Biochemist: The target is the flagellar secretion chaperone FliS from an Aerophobetes bacterium: MMQPDALRKYRETEVMTSSPQKLVILLYEEAIKCLDLAILKIKTGETGEGTKLLLKTQKIVAELIYSLNMDAGEISLRLYTLYEYIYRRLIEANMRKDCQIIEEVLSLLKPLKEAWIKAVEVIKDEGHN

The starting nanobody, numbered sequentially, is: QVQLAESGGGLVQAGGSLRLSCAASGRTFSDYNMGWFRQAPGKERDFVAGITFNGRKTYYADSVKGRFTITRDNYKNTLYLQMDSLKPEDTAVYYCKGTIFDRRRGGLKDVWGQGTLVTVSS

The two are predicted to dock like this:
């Protein structure tokens, strides 16, 4: 029976074969999902679960910062500036349990995700080598 | 609000060195992530180097790695670019730029200097 080892190897292979652009989009999707759920948890009094979701989102944003390709020029410095701002706002949202700050972060992340999706679509259409 | 002014450009022979300065006026220089950009005649403006607001992380275009060094002095409100081993293809107008998130606008704000010309003769 190979299910545990086979599933682990399948997931490892899937991650290794994903494009860097798809990995960024997956990180955005997970961050947005965590923030939407954090708002729900905070509003229903489940602040412990809200805290865990905000901390997870902070880790996701930290990964986006560390994985930036700074050789991509001006866009890289702009993304760094924006991610660093988001990171600080998430810390404050968690300290204050402030859903308005979470909504602000969502309003920044959603357009960025759409821009990445469009960038990936352009690459596929042009048949980049 | 910050205003930027570059200086230190000029004519230099290939293999030579120049140091560019970008003087900032205003109280918030230390809040800005900073960069150097250049524009050669007939070309688009290209990224050269960047440095974070606290100076802890620096970034370089591949074409200048190992030859150029970006630094900042937040006490003097000045950004620097040390350019060594200059090549004719480094000839361009060099601009400093500051980037900050502006909460009033809900987005990024860029501030540009006027530029300083660097000419590298062969």
């Amino acid at each position: 029976m190979m299910q545990p080892d086979a599933l682990r190897k399948y997931r490892e292979t899937e991650v290794m074969t994903s494009s860097p652009q798809k990995l960024v989009i997956l990180l955005y999707e997970e961050a947005i999902k965590c923030l939407d759920l954090a708002i729900l948890k905070i509003k229903t009094g489940e602040t412990g679960e809200g805290t865990k979701l905000l901390l997870k989102t902070q880790k996701i944003v930290a990964e986006l910062i560390y994985s930036l390709n700074m050789d991509a020029g001006e866009i890289s410095l702009r993304l760094y500036t924006l991610y660093e701002y988001i990171y600080r706002r998430l810390i404050e949202a968690n300290m204050r349990k402030d859903c308005q700050i979470i909504e602000e972060v969502l309003s920044l992340l959603k357009p960025l995700k759409e821009a990445w999706i469009k960038a990936v679509e352009v690459i596929k259409d042009e048949g980049h080598n | 609000q910050v205003q930027l002014a570059e200086s230190g450009g000029g004519l230099v022979q290939a293999g030579g060195s120049l140091r560019l300065s970008c003087a900032a006026s205003g109280r918030t220089f230390s809040d800005y992530n900073m960069g150097w950009f250049r524009q050669a005649p007939g070309k688009e403006r290209d990224f050269v180097a960047g440095i974070t607001f606290n100076g802890r992380k620096t970034y370089y275009a591949d074409s200048v790695k190992g030859r150029f060094t970006i630094t900042r002095d937040n006490y003097k409100n000045t950004l620097y670019l040390q350019m060594d081993s200059l090549k004719p293809e480094d000839t361009a107008v060099y601009y400093c730029k500051g980037t900050i998130f502006d909460r009033r606008r809900g987005g990024l704000k860029d501030v540009w200097g006027q530029g300083t010309l660097v000419t590298v003769s062969s």

Structural biologist: All structures and binding effects here are computed predictions, not measurements.

Biochemist: What do p.Lys97Arg and p.Asp110Gln do in the nanobody's CDR3?

Structural biologist: They are expected to hurt badly. Lys97 and Asp110 form salt bridges with target Glu74 and Arg78, respectively, while the mutant has no reliable pose. Disturbing this reciprocal charge pairing may be responsible. The starting design remains the template.

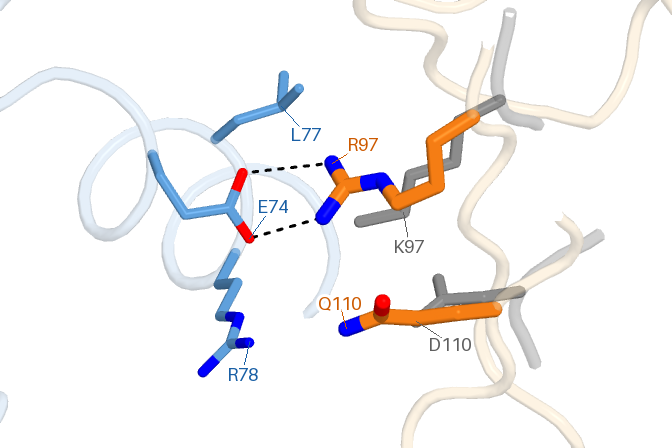
Substitutions p.Lys97Arg and p.Asp110Gln beside target Glu74 and Arg78, with old side chains gray, new ones orange and target residues blue. The close-ups each come from a single predicted structure, whose polar contacts are dashed; the description keeps to bonds found in a majority of the models.

Biochemist: And p.Tyr59Val in CDR2 with p.Leu108Ser in CDR3?

Structural biologist: That mutant underperforms in silico. Val59 keeps the tyrosine's contact with target Met70 and adds Gly73 and Leu77, but Ser108 gives up the leucine's packing against target Arg78 and Thr81. Serine may be too small and polar there.

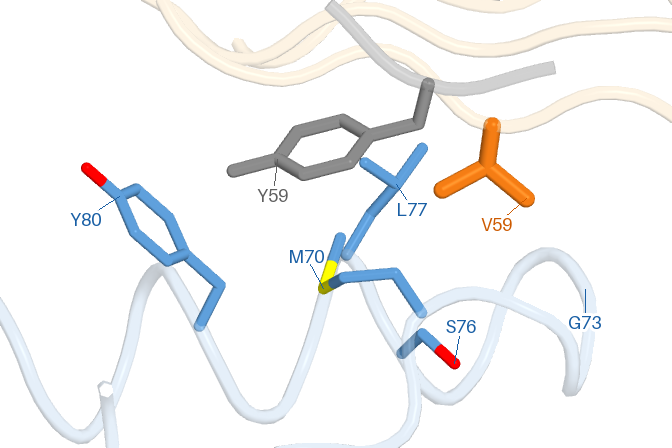
Substitution p.Tyr59Val near target Met70, Gly73 and Leu77.

Biochemist: What about p.Asn33Pro in CDR1 with p.Asp110Phe?

Structural biologist: It underperforms severely in silico and cannot be placed with confidence. Asn33 lies against target Leu77 and Tyr80 and hydrogen-bonds to Thr81. Proline lacks its amide, and phenylalanine cannot replace Asp110's salt bridge, so either loss could matter.

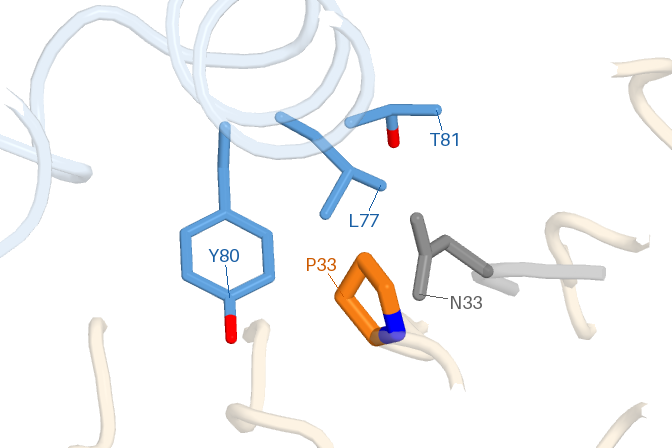
Substitution p.Asn33Pro near target Leu77, Tyr80 and Thr81.

Biochemist: How do p.Thr52Ile in CDR2 and p.Gly106Phe in CDR3 fare?

Structural biologist: They are expected to help, and both enter the template. Ile52 meets target Tyr80, as threonine does. Where Gly106 only grazes target Leu108, Phe106 packs against it and Glu104, and framework Trp112 gains contact with target Glu74. The ring plausibly buries more surface, though either substitution could contribute.

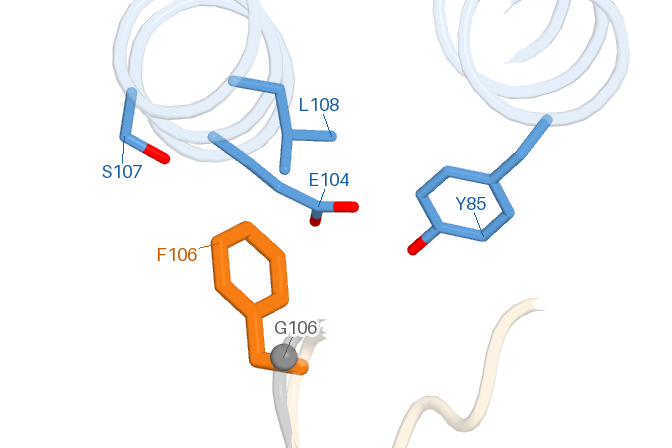
Substitution p.Gly106Phe near target Glu104 and Leu108.

Biochemist: What happens with p.Ile52Val and p.Arg103Pro?

Structural biologist: This mutant underperforms the new template in silico. Val52 retains the contact with target Tyr80, but in CDR3, Pro103 hardly reaches target Tyr85, on which Arg103 rests. Lost packing may outweigh any relief from removing a positive charge near target Arg89.

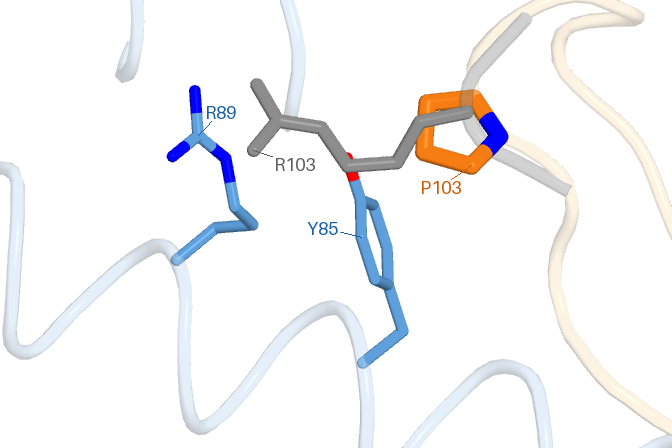
Substitution p.Arg103Pro near target Tyr85 and Arg89.

Biochemist: And p.Phe53Tyr with p.Asp110Ala?

Structural biologist: The pair is expected to hurt greatly. In CDR2, Tyr53 keeps the packing against target Glu84 and adds hydrogen bonds to it and Arg88. Ala110, however, loses the salt bridge to target Arg78, and the new bonds apparently cannot compensate.

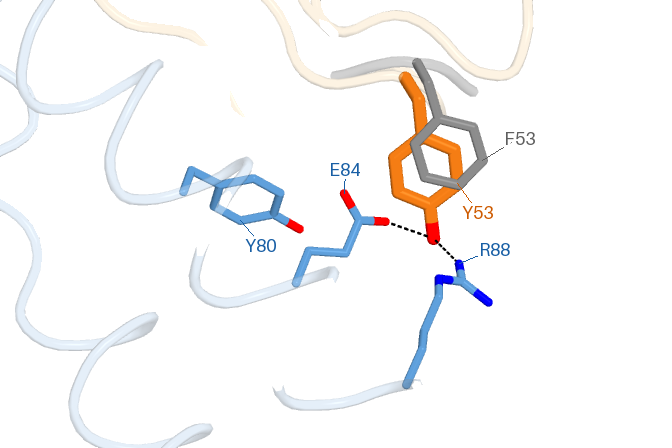
Substitution p.Phe53Tyr near target Glu84 and Arg88.

Biochemist: What about p.Asn33Phe with p.Leu108Glu?

Structural biologist: In silico it underperforms by a wide margin, and no trustworthy pose emerges. In the template, Asn33 hydrogen-bonds to target Thr81 and Glu84, while nanobody Leu108 covers target Arg78, Thr81 and Leu82. Phenylalanine cannot make those bonds, and a partly buried glutamate could be costly.

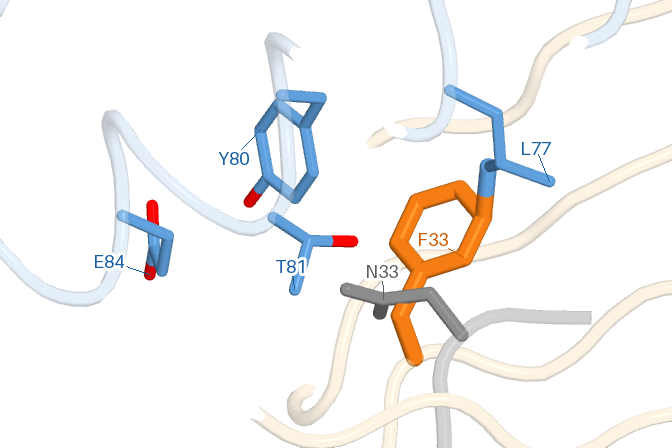
Substitution p.Asn33Phe near target Thr81 and Glu84.

Biochemist: How does p.Tyr59Phe do alone?

Structural biologist: It outperforms the template in silico and replaces it. Both rings lie against target Met70, so the contacts don't explain the gain. Perhaps dropping the hydroxyl makes the ring easier to bury beside methionine.

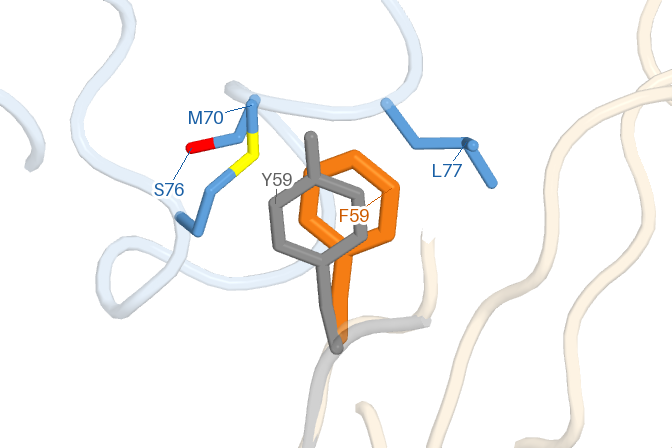
Substitution p.Tyr59Phe near target Met70, with the old binder overlaid on the new pose.

Biochemist: And p.Gly50Ser in CDR2 with p.Phe106Ile?

Structural biologist: Together they are expected to hurt considerably. Gly50 has no stable target contact, and Ser50 merely brushes target Met70 and Leu77. Ile106 loses the ring's packing against target Glu104 and scarcely reaches target Leu108. The shorter side chain may be responsible, although serine could contribute.

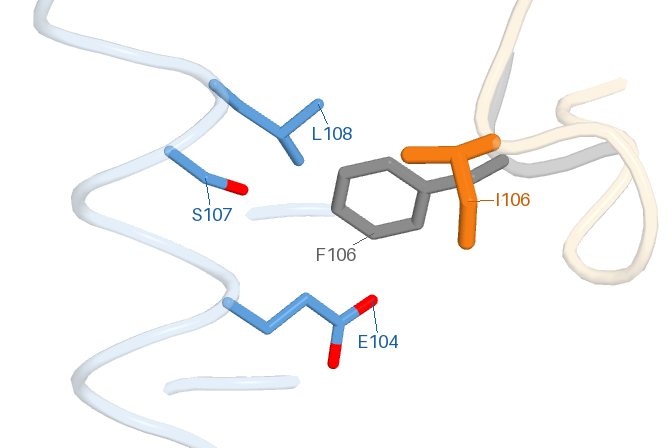
Substitution p.Phe106Ile near target Glu104 and Leu108.

Biochemist: What do p.Leu108Pro and p.Asp110Pro do?

Structural biologist: The mutant underperforms drastically in silico, leaving its pose uncertain. It removes both the leucine covering target Arg78, Thr81 and Leu82 and the aspartate paired with that arginine. The prolines might also distort the CDR3 backbone.

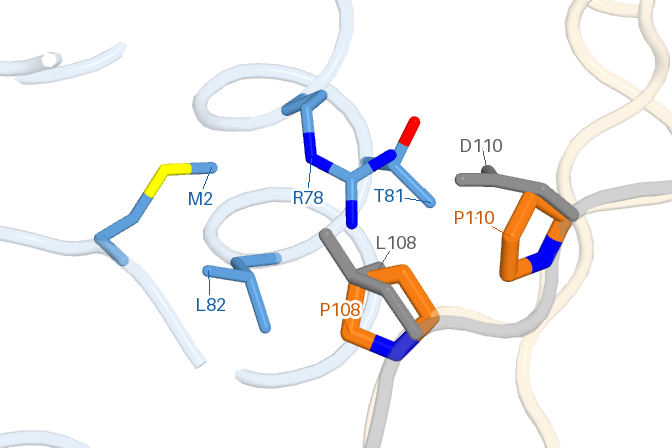
Substitutions p.Leu108Pro and p.Asp110Pro near target Arg78, Thr81 and Leu82, with the mutant overlaid on the earlier pose.

Biochemist: What about p.Ile51Phe with p.Phe53Met, both in CDR2?

Structural biologist: These are expected to help, and the template takes both. Neither residue at position 51 steadily contacts the target. Met53 rests on target Tyr80, whereas Phe53 rests on Glu84. Nanobody Asn33 and Phe59 also gain packing against target Tyr80 and Gly73, respectively. The loop may settle better, but the credit cannot be divided.

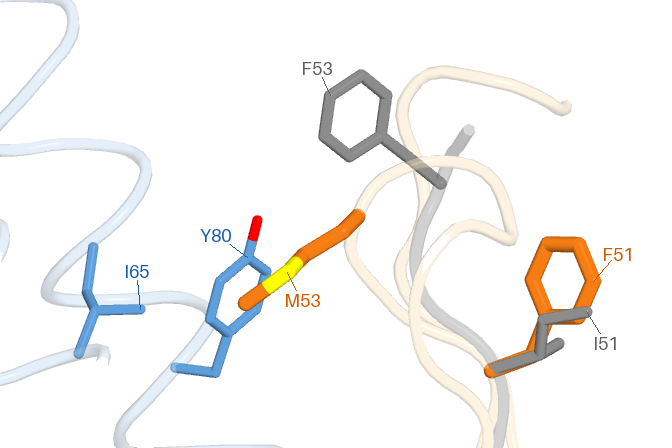
Substitutions p.Phe53Met and p.Ile51Phe with target Ile65 and Tyr80, the old binder overlaid on the new pose.

Biochemist: And p.Asn33Phe by itself?

Structural biologist: It underperforms sharply in silico. The ring packs against target Tyr80, Thr81 and Glu84, but asparagine's hydrogen bonds to the latter two disappear. With the substitution isolated, this suggests that polar pairing matters more than bulk here.

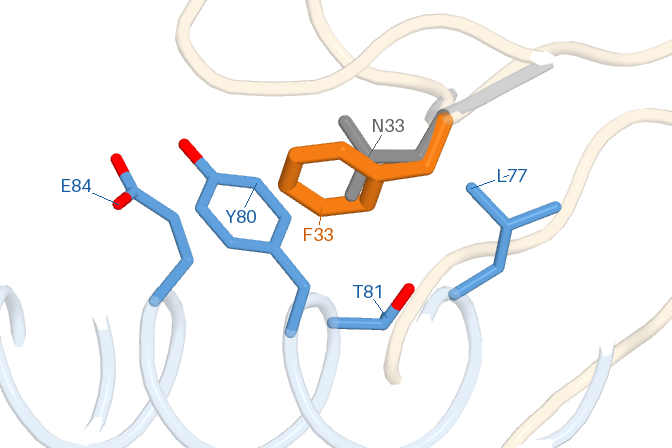
Substitution p.Asn33Phe near target Tyr80, Thr81 and Glu84.

Biochemist: How do p.Phe101Leu and p.Phe106Tyr fare in CDR3?

Structural biologist: They are expected to hurt substantially. Leu101 keeps the ring's contacts with target Leu82 and Tyr85 but loses target Leu108. Tyr106 leaves target Glu104 and Leu108, only skimming Met1. Both changes withdraw packing from the same target leucine, a plausible cause.

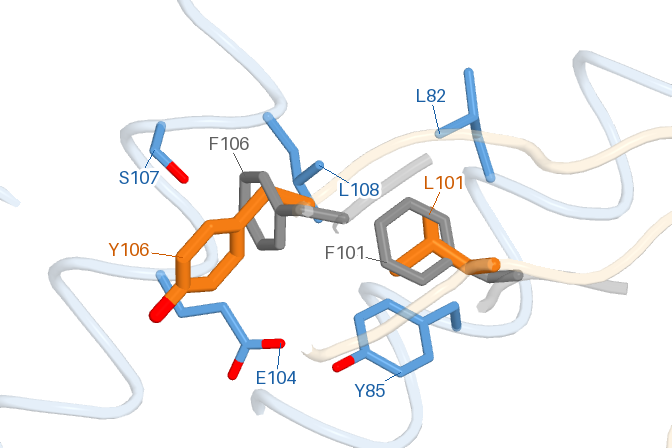
Substitutions p.Phe101Leu and p.Phe106Tyr near target Leu82, Tyr85, Glu104 and Leu108.

Biochemist: What happens with p.Met53Tyr and p.Lys57Asn in CDR2?

Structural biologist: That combination underperforms in silico. Met53 and Lys57 pack against target Tyr80 and Met70, respectively, whereas Tyr53 only grazes target Glu84 and Asn57 only grazes target Tyr80. New contacts elsewhere, including framework Phe47 against target Met70, seem insufficient to offset this.

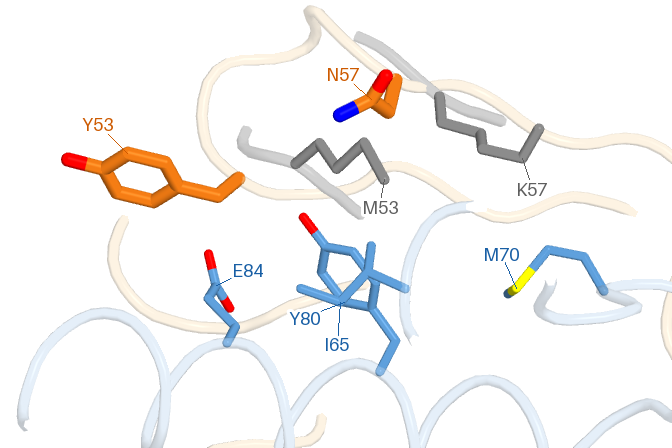
Substitutions p.Met53Tyr and p.Lys57Asn near target Met70, Tyr80 and Glu84.

Biochemist: And p.Phe101Ser with p.Asp110Ser?

Structural biologist: This pair is expected to hurt severely. The nanobody adopts a different pose, with Ser101 hydrogen-bonding to target Asn69 and Ser110 making no lasting contact. Losing both the ring's hydrophobic packing and the salt bridge to target Arg78 probably unseats CDR3.

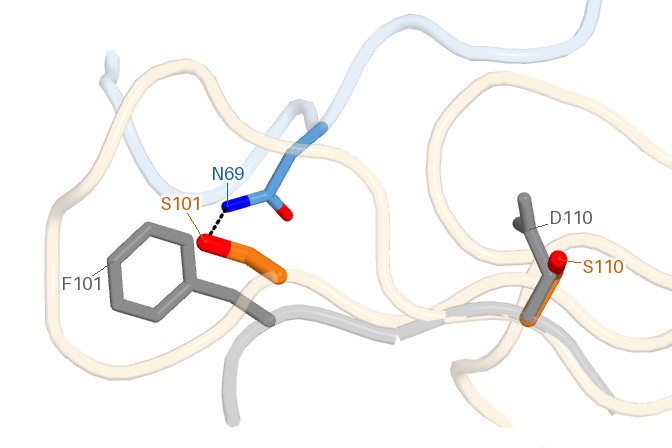
Substitutions p.Phe101Ser and p.Asp110Ser with target Asn69, the old binder overlaid on the new pose.

Biochemist: What about p.Phe59Leu?

Structural biologist: In silico, it underperforms the template by far. Leucine still meets target Met70 but loses Gly73. Nanobody Met53 trades packing against target Tyr80 for a backbone hydrogen bond, and Lys57 loses target Met70. Despite added framework contacts, a flat ring seems to support CDR2 better.

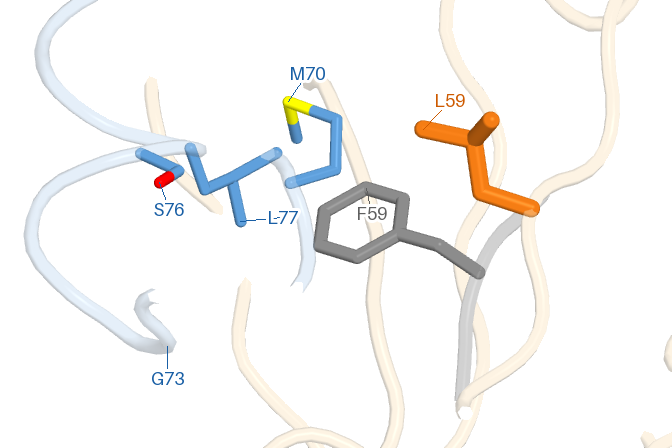
Substitution p.Phe59Leu near target Met70 and Gly73.

Biochemist: Which design comes out best overall?

Structural biologist: The template carrying p.Ile51Phe, p.Thr52Ile, p.Phe53Met, p.Tyr59Phe and p.Gly106Phe. It far outperforms the starting design in silico, with a confidently predicted interface. Its sequence is: QVQLAESGGGLVQAGGSLRLSCAASGRTFSDYNMGWFRQAPGKERDFVAGFIMNGRKTFYADSVKGRFTITRDNYKNTLYLQMDSLKPEDTAVYYCKGTIFDRRRFGLKDVWGQGTLVTVSS

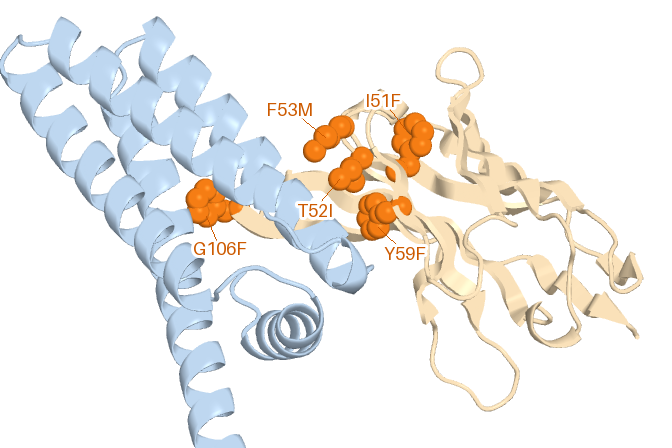
The final complex, with the target pale blue, the nanobody pale orange and side chains that differ from the start as orange spheres.

Biochemist: So what does this target want from a binder?

Structural biologist: The predictions favor nonpolar packing along its helices, combined with specific polar pairs. The clearest evidence, from single substitutions, supports nanobody Phe59 against target Met70 and Gly73, and Asn33 hydrogen-bonding to target Thr81 and Glu84.

The other preferences come from paired substitutions and are less certain. In CDR3, the models favor phenylalanines at 101 and 106 around target Leu108, a long side chain such as Arg103 against target Tyr85, and the nanobody's own Leu108 over target Arg78, Thr81 and Leu82. They also favor Lys97 and Asp110 opposite target Glu74 and Arg78. In CDR2, they favor nonpolar Ile52 and Met53 on target Tyr80, with Lys57 reaching target Met70.

They argue against phenylalanine at nanobody position 33, leucine at 59, prolines at the CDR3 contacts and shrinking that loop's hydrophobic side chains. Every mutant lacking Asp110 also underperforms heavily in silico, so that charge is best retained, although it never changes alone.